The target is an antirestriction protein, or possibly one domain of it, and the binder is a helical minibinder of 79 residues.

Target sequence: MKQTFGQVFNTHPLLETHFYNMADRVSGGDYKGGSWNDSEPSEGVLYAKLNSPQEKIKATNPAAYVETEVSTDAFSIVVNLYFWSDLSFQLTGELKELAIKRFHALRDWAVNEHPDAGDIYQLTD

Starting binder: DEDFERQYERYRDLFRLLIDFFRDDEEAYRELVFIKRIVEDRVDSVKTDEERRDFFSSMDRFFRIFAEDNGDRILRILQ

Folding the sequences together gives this model.
């Protein structure tokens, strides 16, 4: 069954808080807010997409010494990947399984199909 | 703010109680510990009345859903 971010956050409301905190951390504070909408660019590939007047946002991968300015869509994908990765390491059961599934589907599509695949790969490696 | 801190303390105590109660249920335990961390990371940045309302409402909803999902375990232990 396909679950939207709205459905996930309705059943797990504090995960929404975690998602926004992740966006702030990934950007090192450059993220200034906006609305997030479900996006499905390919069947089974789901992410929350940031709708913001910012066209570019800084994103970081401190472990790989990467700090770069990326498109807002690439930033969205990176935040989603970090969010699901964290859930997959911290939780068990159905939510862990969902997190693993969402992470791999999104990352596989993004690094092979997205116009900013290189940036996404560097930020999530 | 004394009212915010008093109300938050009740939730903190509830997390502590439930974490101990579900210590042997790995799924419930990990969820409680993880959500408690999210709450602790957020609490110092909750400033406006709207933010405070949303913060406590989210915790109320979490505990309601948690109790629904784990109520059978609680009932078995009490019996």
């Amino acid at each position: 069954m396909k679950q939207t971010f709205g459905q996930v956050f309705n059943t797990h409301p504090l995960l929404e808080t975690h998602f926004y905190n992740m966006a702030d951390r990934v950007s090192g504070g450059d993220y200034k807010g906006g609305s997030w909408n479900d996006s499905e660019p390919s069947e089974g590939v789901l992410y929350a997409k940031l709708n913001s007047p910012q066209e570019k946002i800084k994103a970081t991968n401190p472990a790989a010494y990467v700090e770069t300015e990326v498109s807002t869509d690439a930033f969205s994908i990176v935040v989603n990947l970090y969010f699901w990765s964290d859930l997959s390491f911290q939780l068990t059961g159905e939510l862990k399984e969902l997190a693993i599934k969402r992470f791999h589907a999104l990352r596989d599509w993004a690094v092979n199909e997205h116009p900013d695949a290189g940036d996404i790969y560097q930020l999530t490696d | 703010d004394e009212d915010f801190e008093r109300q938050y303390e009740r939730y903190r105590d509830l997390f502590r109680l439930l974490i101990d109660f579900f210590r042997d249920d790995e799924e419930a335990y990990r969820e409680l510990v993880f959500i408690k961390r999210i709450v602790e990371d957020r609490v110092d940045s909750v400033k406006t009345d709207e933010e405070r309302r949303d913060f406590f409402s989210s915790m109320d909803r979490f505990f309601r859903i948690f109790a629904e999902d784990n109520g059978d375990r609680i009932l078995r232990i009490l019996q």

The site is mostly helical. One stretch of the target runs from F9 to R25 and includes the nonpolar P13, L14 and L15. Another runs from D86 to E94, with a short loop at L91, T92 and G93. The binder's second helix reaches both stretches, while its third lies against the first.

All the structures here are computer models of the two proteins together, and every outcome is a prediction drawn from them, with nothing measured. Each variant changes the template, meaning the best binder so far, and is compared with it.

## Variant 1: positions 38 and 58

The first changes are I to H at position 38 and S to I at position 58. The binder's I38 rests against the target's L14, T17 and H18, and S58 also touches L14.

The variant scores far below the template and is dropped. It has no reliable placement on the target. A polar ring may fit poorly at 38, or isoleucine may crowd L14, but the two effects cannot be separated.

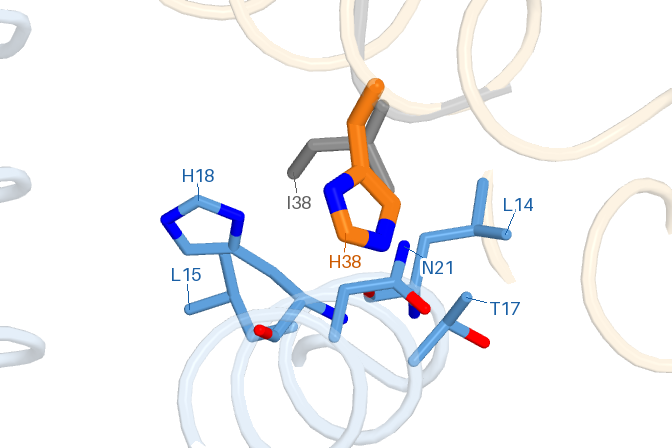
I to H at position 38, overlaid on the template's pose near target L14, T17 and H18, with the old side chain gray, the new one orange and target residues blue. The close-ups each come from a single predicted structure, whose polar contacts are dashed; the description keeps to bonds found in a majority of the models.

## Variant 2: positions 41 and 59

Next come D to E at position 41 and M to I at position 59. D41 has no consistent partner, and M59 only grazes the target's L14.

This pair is expected to help, and both changes enter the template. E41 forms a salt bridge with the target's R25, while I59 still only grazes L14. The binder's R61 also settles against target N10. Glutamate carries the same charge as aspartate one carbon farther out, so extra reach is a plausible explanation, though it is not tested alone.

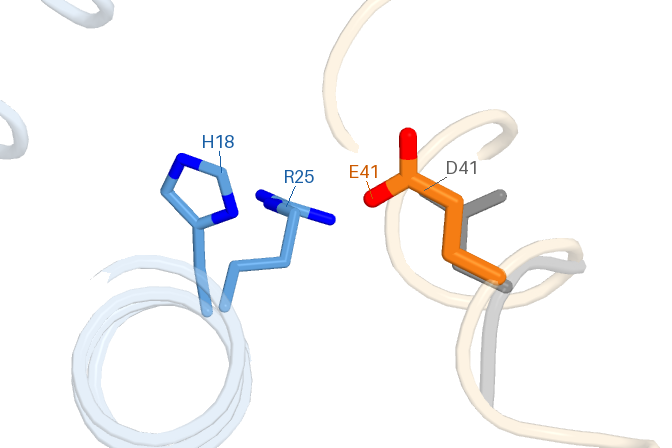
D to E at position 41, with target H18 and R25.

## Variant 3: positions 34 and 38

This variant changes F to L at position 34 and I to V at position 38. F34 lies among the target's L15, H18, L87, Q90 and L91, and I38 meets L14, T17 and H18.

It scores above the template and replaces it. L34 keeps H18, Q90 and L91, while V38 keeps T17 and H18 and adds a backbone hydrogen bond to target N21. The binder's R30 now lies along Q90 and L91 and hydrogen bonds to the Q90 backbone, though I65 loses target T11. Smaller side chains may let the second helix seat more closely.

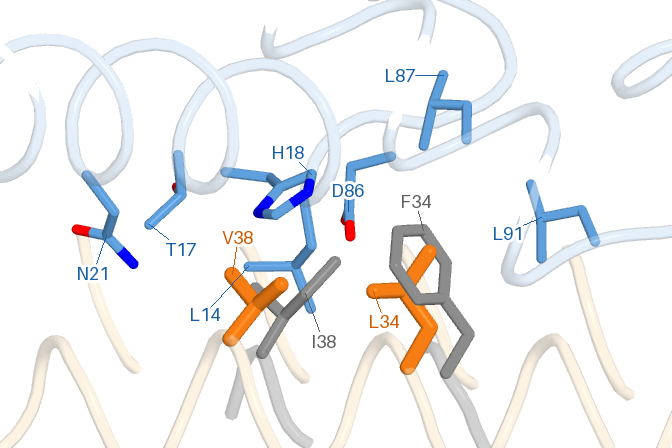
F to L at position 34 and I to V at position 38, with target residues including T17, H18, N21 and L91.

## Variant 4: positions 27 and 61

The changes are E to S at position 27 and R to L at position 61. E27 brushes the target's T92 and G93. R61 sits against N10 and P13, hydrogen bonding to N10's side chain and backbone.

Together they are expected to hurt badly, and neither is kept. The model finds no convincing complex. Leucine cannot make arginine's hydrogen bonds, which makes position 61 the likelier suspect.

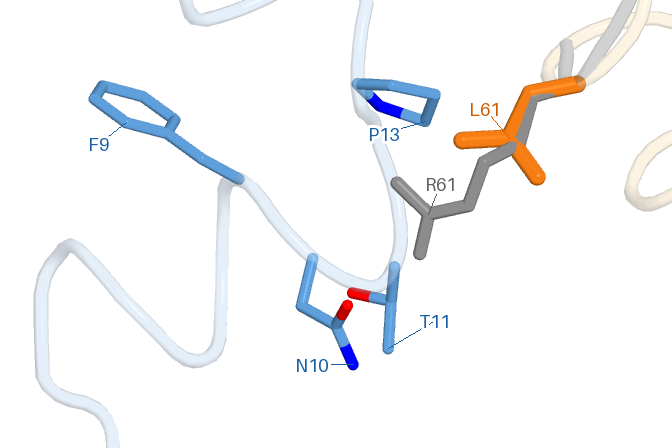
R to L at position 61, overlaid on the template's pose beside target N10 and P13.

## Variant 5: positions 30 and 41

Here the binder takes R to I at position 30 and E to R at position 41. R30 hydrogen bonds to the backbone of target F89 and Q90 and lies along Q90, L91 and T92. E41 pairs with R25 and hydrogen bonds to N21.

The result scores far below the template, which stays. No dependable pose emerges. Either change could be responsible: isoleucine cannot donate side-chain hydrogen bonds, and arginine at 41 would put a positive charge near the target's R25.

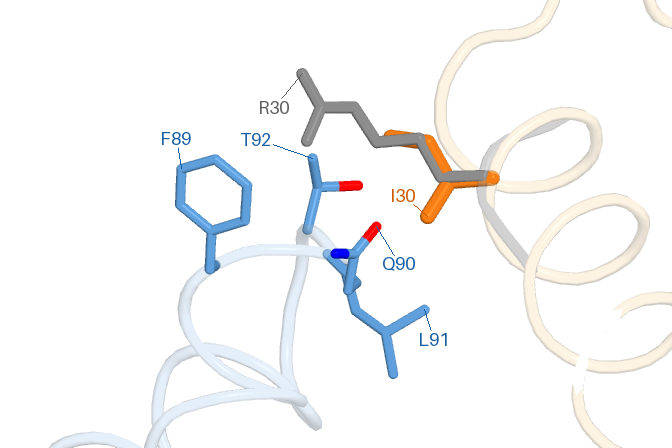
R to I at position 30, overlaid on the template's pose near target F89, Q90, L91 and T92.

## Variant 6: positions 30 and 61

Two arginines change together, R to M at position 30 and R to Q at position 61. The first bonds to the target's backbone at F89 and Q90, the second to N10.

A large drop in binding is predicted, so the variant is set aside. M30 still touches L91 and T92, and Q61 still touches P13, but the hydrogen bonds are gone at both positions. Long side chains alone apparently do not replace these arginines.

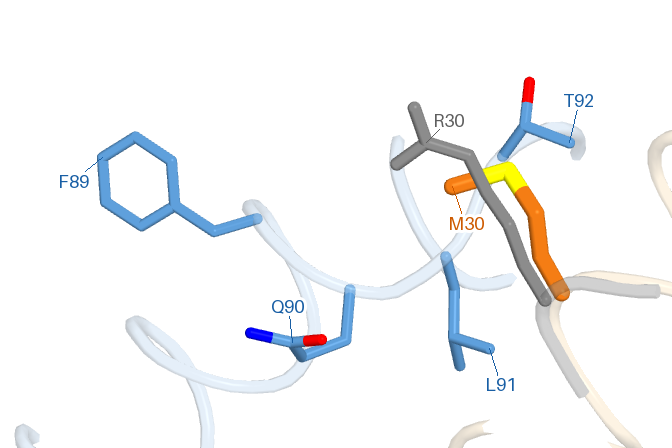
R to M at position 30, with target F89, Q90, L91 and T92.

## Variant 7: positions 30 and 61

The same arginines, with their bonds to target F89, Q90 and N10, now undergo R to T at position 30 and R to W at position 61.

This scores far below the template too, and is discarded without a trustworthy pose. Threonine is probably too short to reach the target's backbone, and tryptophan's rigid ring is a poor mimic of flexible arginine.

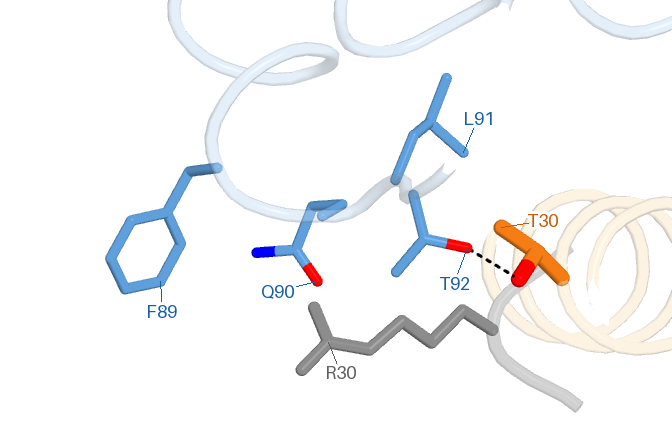
R to T at position 30, with target F89, Q90, L91 and T92.

## Variant 8: positions 37 and 61

This one combines R to N at position 37 with R to V at position 61. R37 forms a salt bridge with the target's D86, and R61 holds N10 and P13.

The combination is expected to hurt greatly and is not kept. Its placement is uncertain. Asparagine gives up the charge at 37, while valine is short, nonpolar and less comfortable in a helix, so either could contribute.

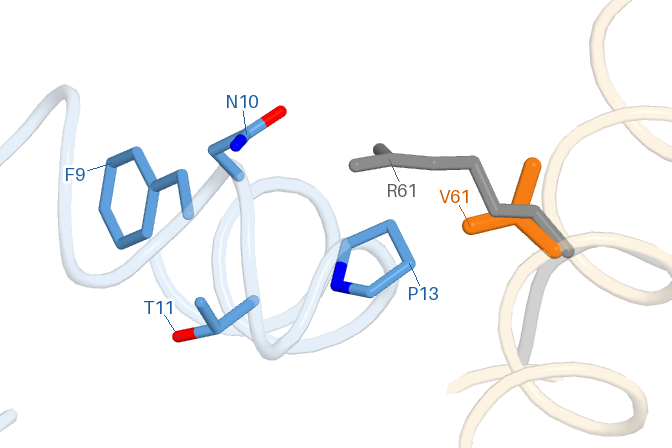
R to V at position 61, overlaid on the template's pose beside target N10 and P13.

## Variant 9: positions 27 and 41

The changes are E to D at position 27 and E to M at position 41. E27 only skims the target's T92 and G93, whereas E41 engages N21 and R25.

The variant scores far below the template and goes no further. The model cannot place it with confidence. Losing the charge that faces R25 seems the likelier cause, although aspartate may also destabilize the helix.

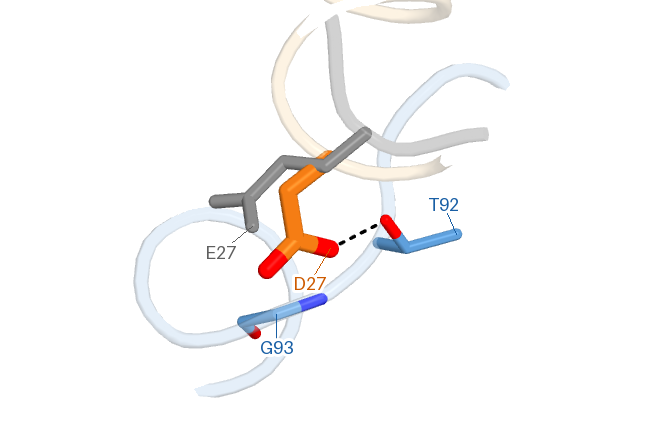
E to D at position 27, with target T92 and G93.

## Variant 10: positions 35 and 61

Now it is I to R at position 35 and R to P at position 61. I35 leans on the target's L14, and R61 on N10 and P13.

These changes are expected to hurt severely, and the template stands. No reliable complex forms in the model. Proline tends to break helices, and arginine would bring a charge against a nonpolar leucine.

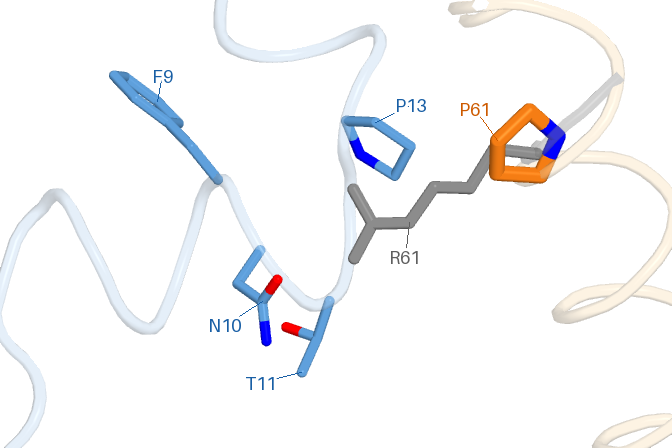
R to P at position 61, overlaid on the template's pose beside target N10 and P13.

## Variant 11: positions 37 and 65

This variant makes R to L at position 37 and I to L at position 65. R37 pairs with the target's D86, and I65 touches P13.

It scores about level with the template, which is retained. L65 keeps the P13 contact, while L37 has no steady partner. The D86 salt bridge therefore looks dispensable, perhaps because water competes well for exposed charges.

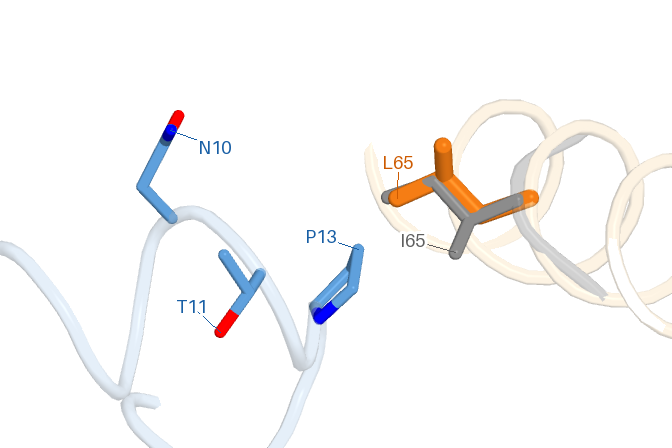
I to L at position 65, with target N10, T11 and P13.

## Variant 12: positions 37 and 42

Next are R to N at position 37 and R to H at position 42. R37 bridges to the target's D86, while R42 touches T17 and hydrogen bonds to N21.

Little difference is expected, and neither change is adopted. N37 makes no consistent contact, and H42 keeps T17 without the N21 bond. Since asparagine at 37 is tolerated here, the drop in variant 8 probably comes from valine at 61.

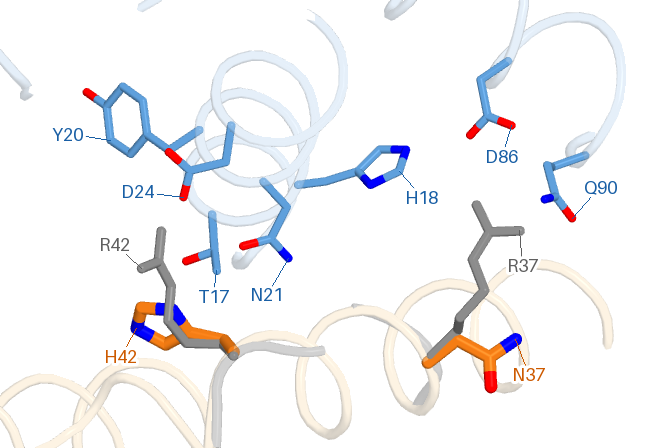
R to H at position 42 and R to N at position 37, with target residues including T17, N21 and D86.

## Variant 13: positions 35 and 38

The binder receives I to L at position 35 and V to D at position 38. I35 touches the target's L14, and V38 sits against T17 and H18, with a backbone bond to N21.

The pair scores far below the template and is dropped, with no credible pose. Burying aspartate's charge is the more probable cause, consistent with the earlier result for polar histidine at 38, though both came with a second change.

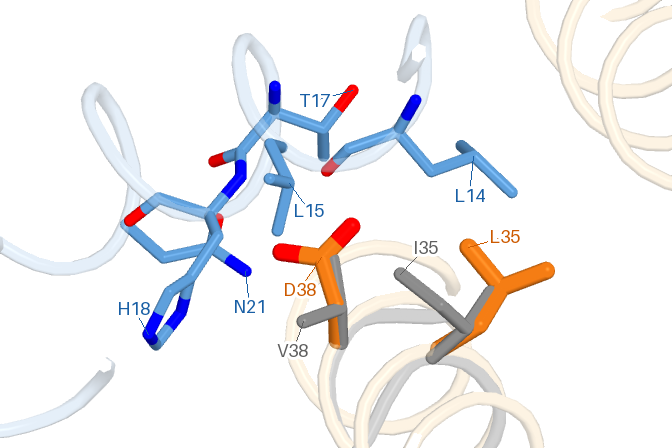
V to D at position 38 and I to L at position 35, overlaid on the template's pose near target L14, T17, H18 and N21.

## Variant 14: positions 27 and 30

Here the changes are E to L at position 27 and R to A at position 30. E27 is at the fringe of the target's T92 and G93, while R30 reaches from F89 to T92.

They are expected to hurt considerably and are left behind. L27 just brushes T92, and A30 keeps only L91. With so little altered in the contacts at 27, losing R30's hydrogen bonds and packing is the likely explanation.

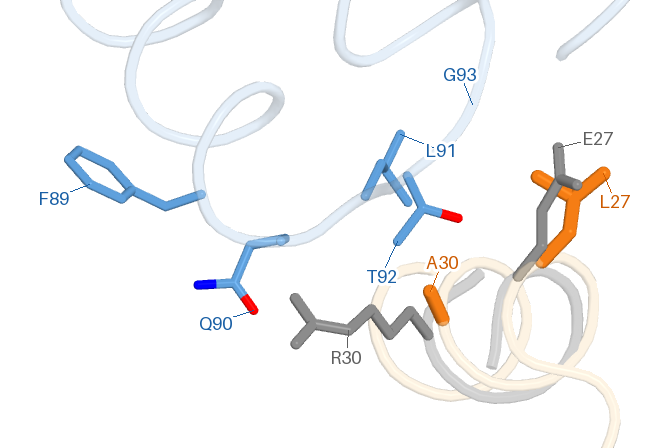
R to A at position 30 and E to L at position 27, with target F89 through G93.

## Variant 15: positions 37 and 41

This variant pairs R to F at position 37 with E to R at position 41. Both original residues form salt bridges, R37 with the target's D86 and E41 with R25.

It scores far below the template, which remains. The pose is unreliable. Position 37 has accepted other replacements, so charge reversal beside R25 is the main suspect, though phenylalanine's bulk could matter too.

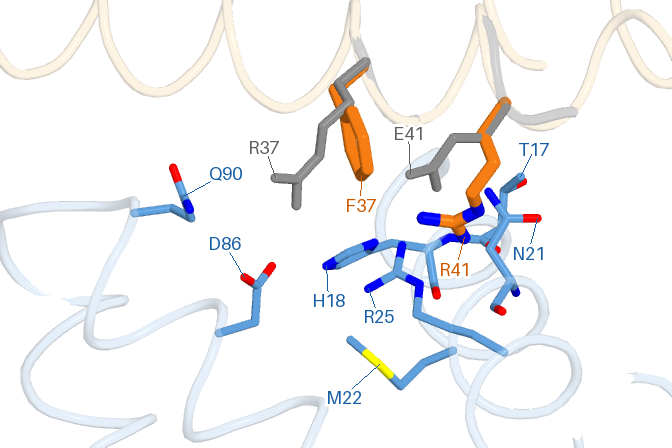
E to R at position 41 and R to F at position 37, overlaid on the template's pose near target N21, R25, D86 and Q90.

## Variant 16: positions 35 and 45

The changes are I to M at position 35 and S to K at position 45. I35 contacts the target's L14, and S45 has no steady partner.

This pair is expected to help greatly and becomes the template. M35 reaches both L14 and L15, and K45 forms a salt bridge with target D24. The binder's R42 also settles against N21, while S58 leaves L14 and R61 loses its bond to the N10 backbone. Flexible methionine may fill the nonpolar patch better while lysine extends the interface, but their shares are unknown.

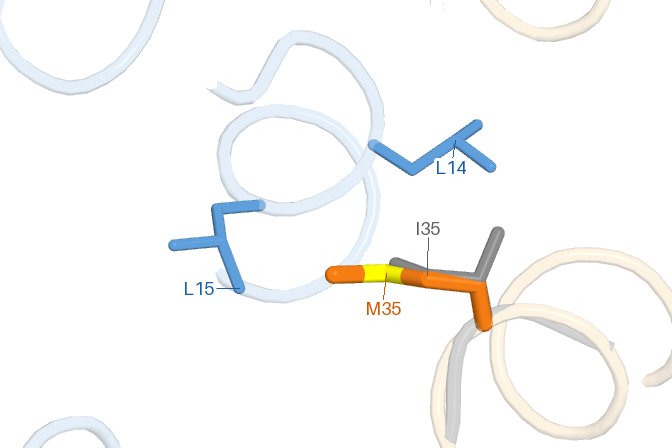
I to M at position 35, with target L14 and L15.

## What the target wants

The best design is variant 16, which scores far above the start and has a confidently modeled interface. It carries L34, M35, V38, E41, K45 and I59.

Final binder: DEDFERQYERYRDLFRLLIDFFRDDEEAYRELVLMKRVVEERVDKVKTDEERRDFFSSIDRFFRIFAEDNGDRILRILQ

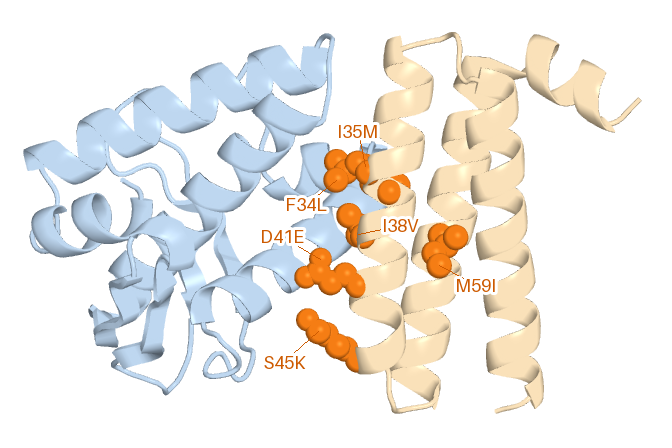
The final complex, with the target pale blue, the binder pale orange and side chains that differ from the start as orange spheres.

Every variant changes two positions, so single-residue lessons are inferences. The predictions favor a nonpolar center of moderate size: binder L34 against target Q90 and L91, M35 against L14 and L15, and V38 against T17 and H18. The binder's V39 and F62, never varied, also cover L14.

Around that center, they favor long, complementary charges: glutamate at 41 for the target's R25 and lysine at 45 for D24, which binder R42 also reaches in the final model. Arginine is preferred at 30, where it bonds to the target's F89 backbone and lies along L91 and T92. Every variant replacing R61 scores far lower, so it is worth keeping too, although in the final model it only rests on target P13, and hydrogen bonding may not be the whole explanation.

Positions 37, 42 and 65 appear to allow some substitution. The predictions argue against polar or charged side chains at 38, removing or reversing the negative charge at 41, and giving up the arginines at 30 and 61.